# A nanobody against a Corynebacterium maris carrier domain

The starting design is a nanobody that sits across a largely helical face of a carrier domain-containing protein from Corynebacterium maris.

Target sequence: MADQLAAKLQQEEQVDSPTTTLGRIGEIVEKATGVESEQVTAGTSPSDLGVDSLSMIEITVRCEEAFGVRLDDATVLGFSTVGEFADYLDEHAAAEA

Starting nanobody: EVQLVESGGGLVQPGGSLRLSCAASGRTIDGLFIAWFRQAPGQEREFVAGIYGRLSFGLYADSVRGRFTNSRDNSKNTLYLQMNSLRAEDTAVYYCAAMEFEFGIDVEDPSNYDYWGQGTLVTVSS

Predicted starting complex, target first:
């Protein structure tokens, strides 16, 4: 219990940091588009981001590399929100590449 | 070393359709950006359309948007360009080209492409 409590006290970096799935997607979106990562939330939709096809390709490729997952058109185009995409990545990502 | 071979060109009436093919061989194209360029006589090569090798997110020049569509057949390692509502100004030699995908690269600049096919002629007769 004490070891788990110590880990929880350090978890601020994990809750809202770039190491969360949503946070990592937000940083990737910012690299590809310039949209501030803080504007990328679980409720954000692809249309809210205003990204073009090249940006979508970059986001997809960066996510494959970061999460160790292979993505295809049906998967990437099937999400209504970034939160749904994050859930997919959590379910299918290799924990360690 | 990627080898690209275009086919499917021909003579078509205005308003008609053609489907071009770009057969790739030599190595996996998963990390390649593949584009169609066209060149009319006396003109520079012009970007037409492009896709990342395993995805269908297409980029299209404004002059062809809504008329041309990329697709692929993974079992044949072949990419297609469906050209609809063809116009006389679409007459050109169409080239398939590929490059290593790099973030931030200008995909419309033909000088960035390392691999080129020999071209296939499309003639839209008025």
């Amino acid at each position: 219990m004490a070891d788990q409590l110590a880990a929880k006290l350090q978890q601020e970096e994990q809750v809202d940091s770039p190491t969360t799935t949503l946070g990592r997607i937000g940083e990737i979106v910012e690299k590809a588009t310039g949209v501030e990562s803080e504007q990328v939330t679980a409720g954000t939709s692809p249309s809210d981001l205003g990204v073009d096809s090249l940006s979508m390709i970059e986001i997809t490729v960066r996510c494959e590399e970061a999460f160790g997952v292979r993505l295809d058109d049906a998967t990437v185009l099937g999400f209504s929100t970034v939160g749904e995409f994050a859930d997919y990545l959590d379910e299918h990502a290799a924990a360690e590449a | 070393e990627v080898q690209l071979v275009e086919s499917g060109g021909g003579l078509v009436q205005p308003g008609g359709s053609l489907r071009l093919s770009c057969a790739a061989s030599g190595r996996t194209i998963d990390g390649l950006f593949i584009a169609w360029f066209r060149q009319a006589p006396g003109q520079e090569r012009e970007f037409v359309a492009g896709i990342y090798g395993r995805l269908s997110f297409g980029l299209y020049a404004d002059s062809v948007r809504g008329r041309f569509t990329n697709s692929r057949d993974n079992s044949k390692n072949t990419l297609y360009l469906q050209m609809n509502s063809l116009r006389a100004e679409d007459t050109a030699v169409y080239y398939c080209a590929a490059m290593e995908f790099e973030f931030g690269i200008d995909v419309e600049d033909p000088s960035n492409y390392d691999y080129w096919g020999q071209g296939t002629l499309v003639t839209v007769s008025s």

Numbering is sequential along each chain, with no antibody scheme applied. The binder's Tyr52, Leu55, Phe57 and Leu59 in CDR2, and Phe101, Phe103 and Val107 in CDR3, cover a patch around target Leu54, Ile57 and Val61. Nearby, binder Asp30 pairs with target Arg70, binder Arg54 with target Glu64, and binder Ser56 and Arg72 with target Asp73.

All structures and binding changes here are computed, and none has been checked by measurement. Substitutions are always in the binder, and each mutant is compared with the baseline, the best design so far.

## The two loops on the helical face

Which direction does predicted binding move with Tyr52Phe and Phe103Tyr? Nowhere; it stays about flat. Without its hydroxyl, position 52 still rests on target Ile57 and Val61. Tyr103 keeps the ring's contacts with target Glu58, Val61 and Arg62 and adds a hydrogen bond to Glu65, but the pair brings no net gain.

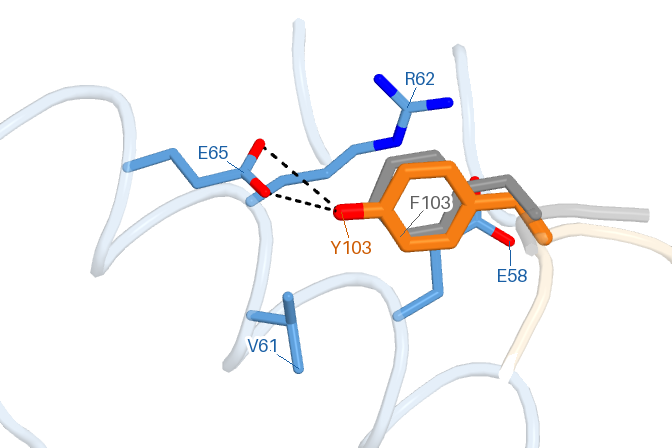
Phe103Tyr beside target Glu58, Val61, Arg62 and Glu65, with the old side chain gray, the new one orange and target residues blue. Each close-up shows one of several predicted models, with close polar atoms joined by dashes; the text counts only contacts that most of the models share.

In what direction, if any, would Arg54Tyr, Gly58Pro, Leu59Arg and Val107Ser move modelled binding? Downward. The mutant finds no reliable placement, so only the old contacts offer clues. Tyrosine cannot form Arg54's salt bridge to target Glu64, proline constrains a backbone that hydrogen-bonds to target Ser53, and polar groups replace the hydrophobic ones against target Leu54. Any of these could contribute.

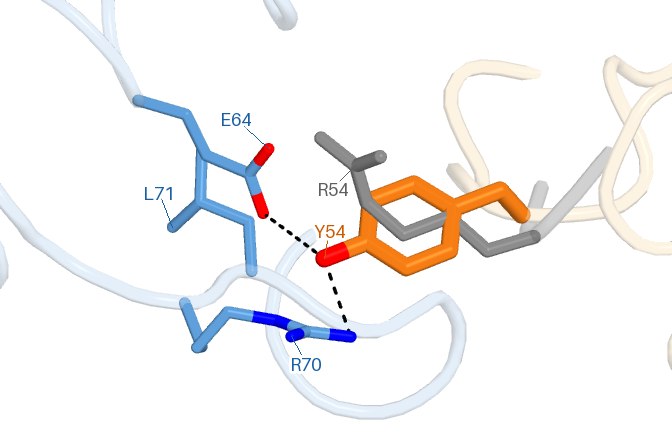
Arg54Tyr with target Glu64, Arg70 and Leu71.

Are Arg54Gln, Leu55Asn, Ser56Tyr and Phe103Lys expected to make binding tighter, looser or the same? Looser. Again the docking is uncertain. The mutant gives up the charge facing target Glu64, the leucine against Thr60, the small hydroxyl at Asp73 and the ring on Val61, too much at once to assign blame.

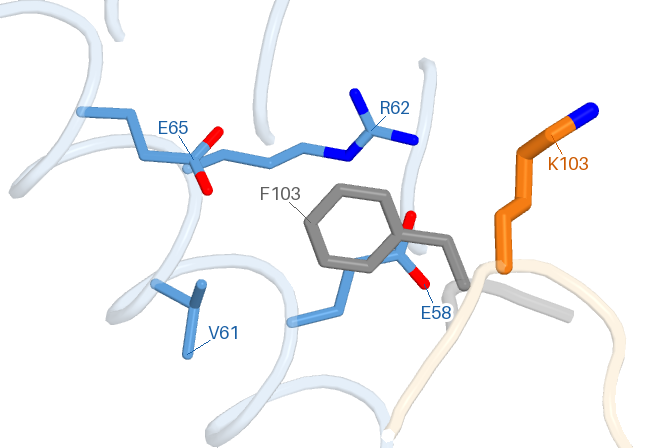
Phe103Lys, laid onto the earlier design's pose, near target Glu58, Val61, Arg62 and Glu65.

Which way does predicted binding go with Phe57Ile and Phe103Tyr? It stays about level. Phe57 spreads over target Ser53, Met56, Ile57, Val76 and Leu77, whereas the smaller isoleucine reaches only Ser53 and Leu77. Tyr103 again bonds to target Glu65, and binder Phe101 picks up target Glu58 and Val61. Either the ring at 57 is dispensable or these gains offset its loss.

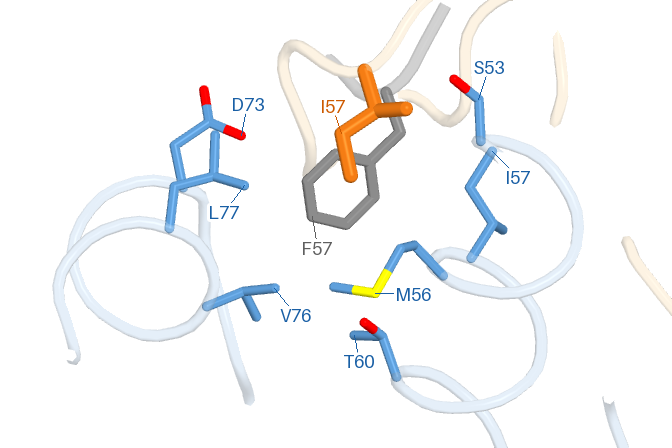
Phe57Ile among target Ser53, Met56, Ile57, Thr60, Asp73, Val76 and Leu77.

## CDR2 and the target's charged rim

Would Ser56Glu and Gly58Tyr shift computed binding in either direction? No; it stays roughly put. Glutamate trades serine's hydrogen bonds to target Asp73 for an encounter between like charges, and the contacts do not explain why this is tolerated. Tyr58 keeps glycine's hydrogen bond to target Ser53, which uses the binder's backbone.

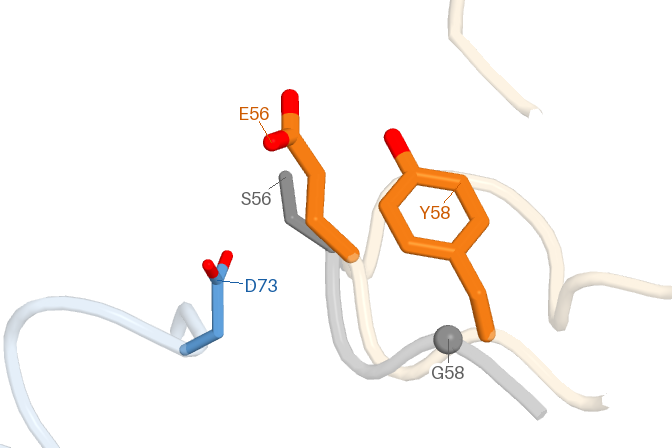
Ser56Glu and Gly58Tyr, with target Asp73.

What is the predicted verdict on Arg54Phe, Leu55Ile, Phe57Leu and Val107Trp? Looser binding, with no dependable pose. All the new side chains are hydrophobic, but that does not guarantee a fit. The salt bridge to target Glu64 is no longer possible, position 55 branches differently beside target Thr60, and a bulky tryptophan replaces the valine on target Leu54. Their effects cannot be separated.

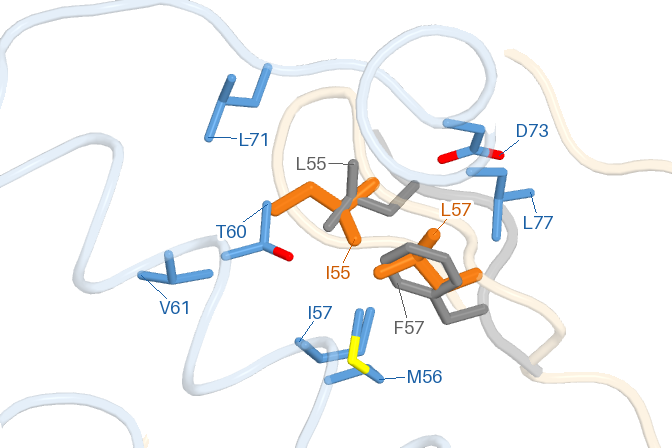
Phe57Leu and Leu55Ile among target Met56, Ile57, Thr60, Val61, Leu71, Asp73 and Leu77.

Where does modelled binding head with Asp30Asn, Arg54Ser, Ser56Gly and Phe103Trp? Downward. No convincing complex emerges. The mutant removes the charges that pair with target Arg70 and Glu64, drops the hydroxyl at target Asp73 and enlarges the ring over Val61. Every mutant lacking Arg54 has fared worse, which suggests it matters, though it never changes alone.

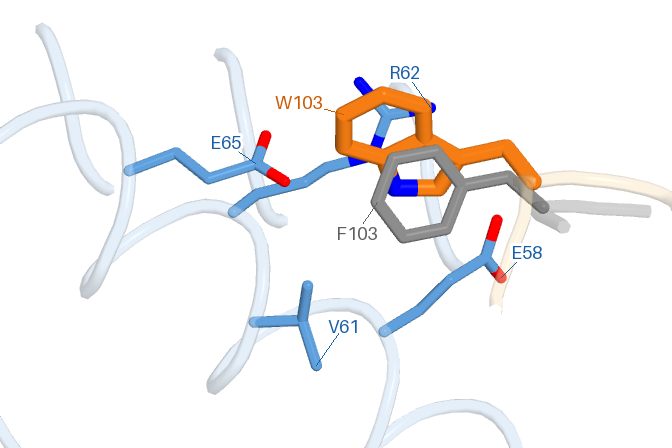
Phe103Trp beside target Glu58, Val61, Arg62 and Glu65.

## CDR1 and the aromatic positions

In what direction, if any, would Gly31Asp, Tyr52Phe, Phe101Tyr and Phe103Tyr move predicted binding? Upward, and all four join the baseline. Gly31 has no steady contact, but Asp31 forms a salt bridge with target Arg70. Phe52 stays on target Ile57 and Val61, while position 101 shifts from Leu54 and Ile57 to that same pair. Tyr103 both touches and hydrogen-bonds to target Glu65. Since the substitutions at 52 and 103 were neutral together, the gain probably involves Asp31, Tyr101 or the combination.

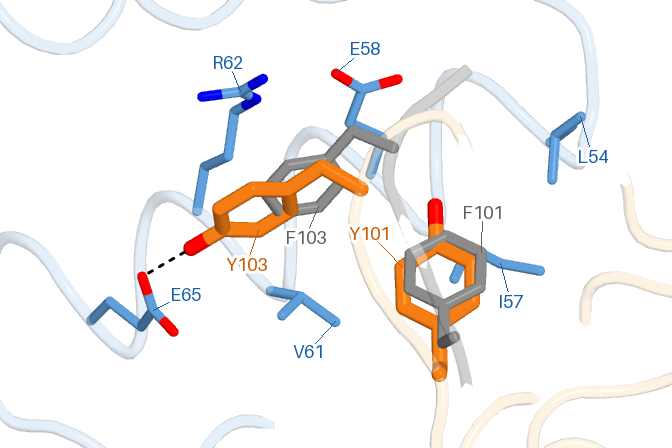
Phe103Tyr and Phe101Tyr over target Leu54, Ile57, Glu58, Val61, Arg62 and Glu65.

Should we expect tighter, looser or unchanged binding from Phe57Ile and Gly58Ser? About unchanged. The binder's new isoleucine holds target Ser53, Met56 and Ile57 but lets go of Val76 and Leu77. Ser58 only grazes target Ser53, where glycine made a hydrogen bond, and binder Ser56 loses its backbone bond to target Asp73. This stretch seems to have some slack.

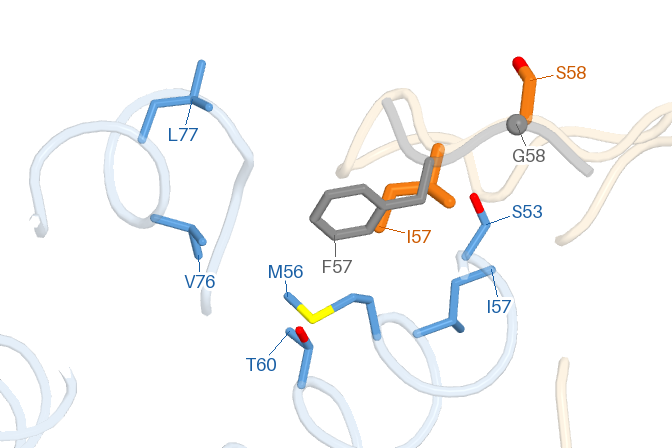
Phe57Ile and Gly58Ser near target Ser53, Met56, Ile57, Thr60, Val76 and Leu77.

Which direction does computed binding take with Phe52Ser, Ser56Phe, Gly58Asn and Tyr103Arg? Sharply downward. The mutant has no trustworthy pose. It strips away rings that cover target Val61, puts a positive charge near Arg62, crowds Asp73 and alters the residue bonded to Ser53. Lost aromatic packing is a plausible cause, but no substitution is isolated.

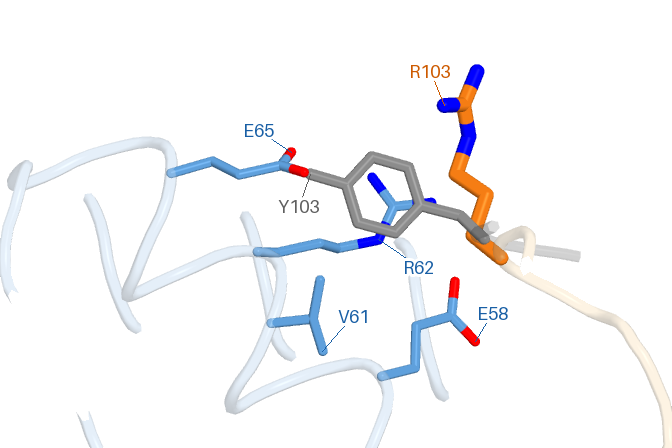
Tyr103Arg with target Glu58, Val61, Arg62 and Glu65.

## Along the CDR2 loop

How would Leu55Tyr alone move predicted binding? Steeply downward. In the baseline, Leu55 nestles against target Ile57, Thr60 and Asp72, and with tyrosine there the nanobody no longer docks convincingly. The likely reading is a snug site that takes a leucine but not a longer, rigid ring with a polar tip.

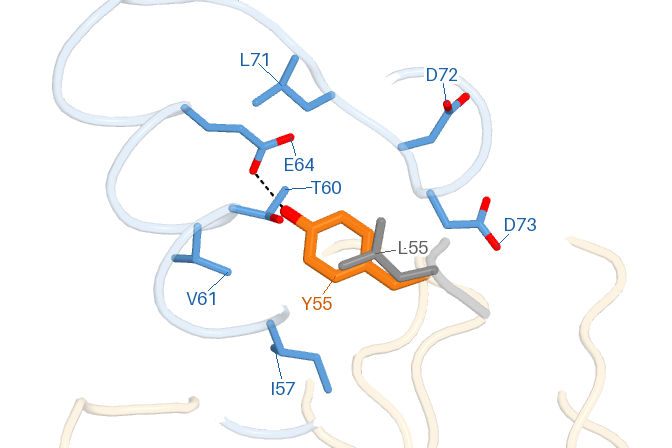
Leu55Tyr among target Ile57, Thr60, Val61, Glu64, Leu71, Asp72 and Asp73.

Is modelled binding tighter, looser or the same with Phe57Ile and Met99Phe? Tighter, and both are carried forward. The isoleucine keeps target Ser53, Met56 and Leu77 while releasing Ile57 and Val76, and binder Leu55 now reaches Val76. Position 99 has no steady target contact before or after. Phe57Ile gave no gain with its earlier partners, so Phe99 may help by shaping CDR3, but the contacts do not settle it.

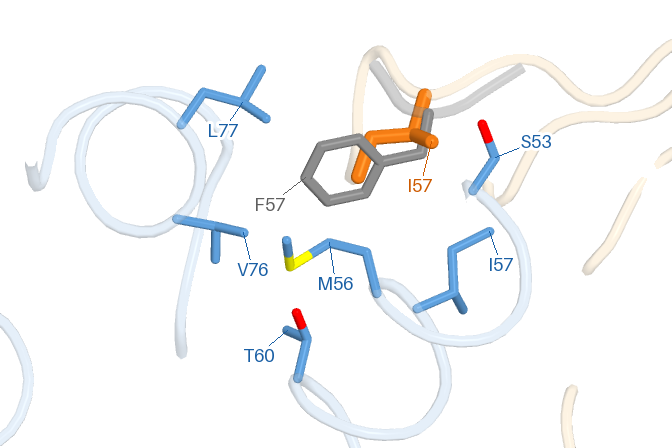
Phe57Ile near target Ser53, Met56, Ile57, Thr60, Val76 and Leu77.

Which way does Ser56Asn send predicted binding? Neither way, to speak of. Asparagine keeps the backbone hydrogen bond to target Asp73 and leans on that residue in place of serine's side-chain bond. Binder Leu55 slips off target Val76. As with the earlier glutamate, serine's hydroxyl looks replaceable, and the baseline stands.

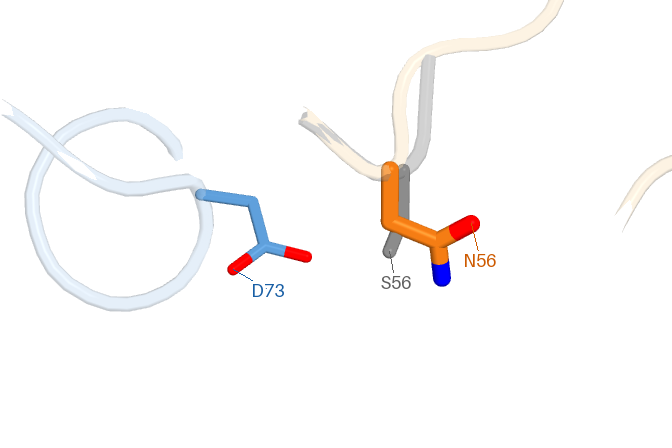
Ser56Asn beside target Asp73.

In what direction, if any, would Ile57Thr move computed binding? None; it holds about steady. The smaller, more polar threonine touches only target Ser53, giving up Met56 and Leu77. Binder Leu55 leaves target Val76, while binder Arg54 gains a backbone-to-backbone hydrogen bond with target Asp73. Broad hydrophobic coverage from position 57 appears to be optional.

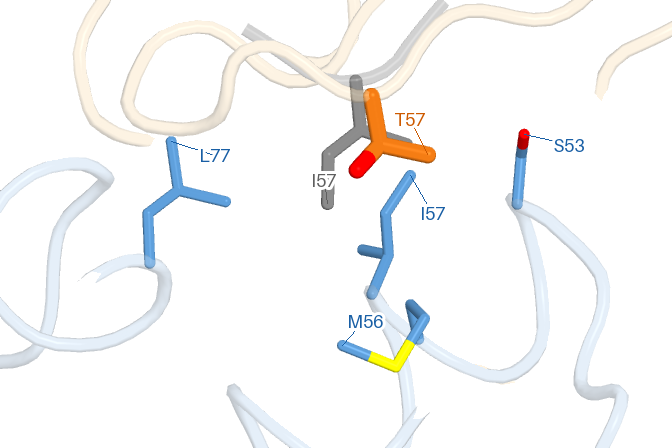
Ile57Thr with target Ser53, Met56, Ile57 and Leu77.

## Side chains and backbone in CDR2 and CDR3

What verdict do the predictions give on Ser56Asn with Tyr103Asn? Much looser binding. Asn56 keeps only the backbone bond to target Asp73, and binder Leu55 again loses target Val76. Asn103 still meets target Glu58 and Arg62 but no longer reaches Val61 or Glu65. Because Ser56Asn alone was neutral, the drop points to position 103. Phenylalanine served there without bonding to Glu65, so the ring probably matters more than the hydroxyl.

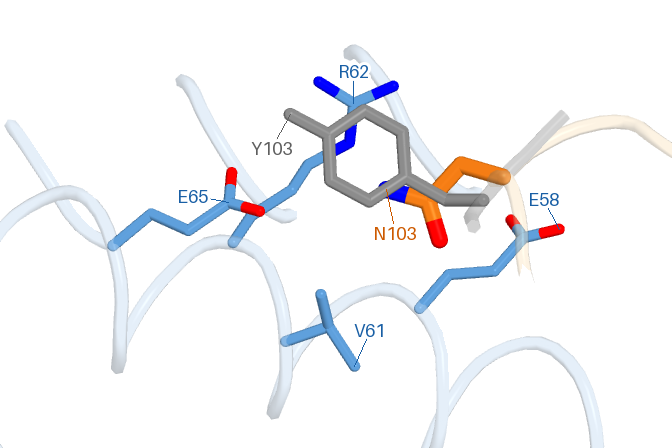
Tyr103Asn beside target Glu58, Val61, Arg62 and Glu65.

Which direction does predicted binding move with Gly53Ala? Upward, and the alanine is kept. Neither residue touches the target steadily, but the neighbours rearrange. Binder Arg54 gains contact with target Asp72 and a backbone-to-backbone bond with Asp73, and binder Ser56 swaps its backbone bond to Asp73 for packing. Binder Leu55 and Leu59 lose target Val76 and Ser53, respectively. Alanine allows fewer backbone shapes than glycine, so it may steady the loop in a useful conformation.

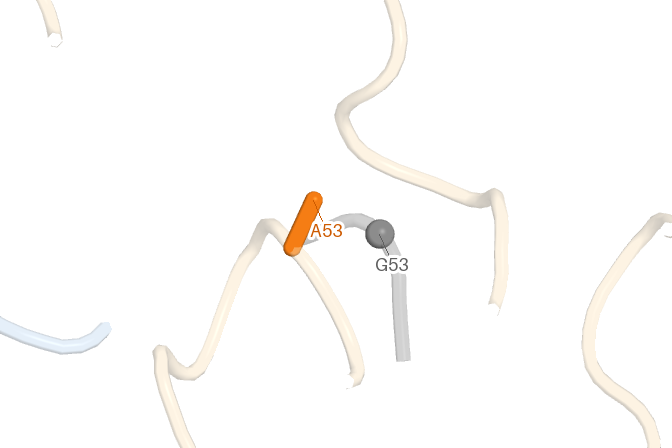
Gly53Ala, with no target residue close enough to be drawn.

## What this target wants

The best design overall carries Gly31Asp, Tyr52Phe, Gly53Ala, Phe57Ile, Met99Phe, Phe101Tyr and Phe103Tyr. It is predicted to bind far better than the start, with moderate confidence in the modelled interface.

Final nanobody: EVQLVESGGGLVQPGGSLRLSCAASGRTIDDLFIAWFRQAPGQEREFVAGIFARLSIGLYADSVRGRFTNSRDNSKNTLYLQMNSLRAEDTAVYYCAAFEYEYGIDVEDPSNYDYWGQGTLVTVSS

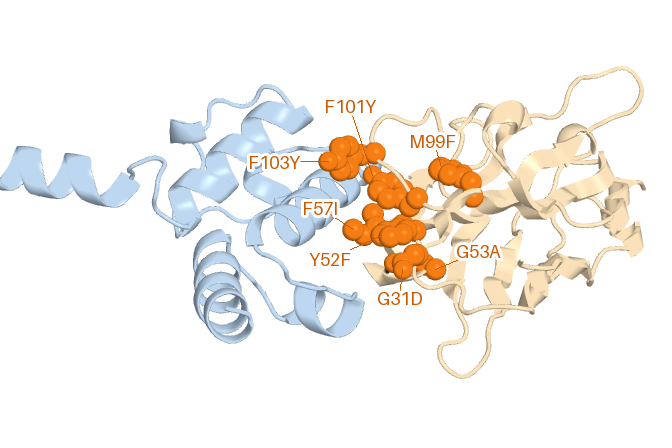
The whole final complex, with the target pale blue, the binder pale orange and side chains that differ from the start as orange spheres.

The predictions favor aromatic rings at binder positions 52, 101 and 103, covering target Ile57 and Val61, with Tyr103 also reaching Glu65. They favor leucine at 55 against target Thr60. The clearest evidence is for Leu55 and the ring at 103. The better designs also keep Leu59 and Val107 on target Leu54, and pair binder Arg54 with target Glu64 and binder Asp31 with target Arg70, although none of these is tested alone.

Binder positions 56 to 58 are more forgiving: serine or asparagine serves at 56, phenylalanine, isoleucine or threonine at 57, and even tyrosine can stand in for glycine at 58. Behind the contact surface, the predictions favor alanine at 53 and possibly phenylalanine at 99. They argue against tyrosine at 55, a small polar residue at 103, and replacing Arg54 together with several other contact residues.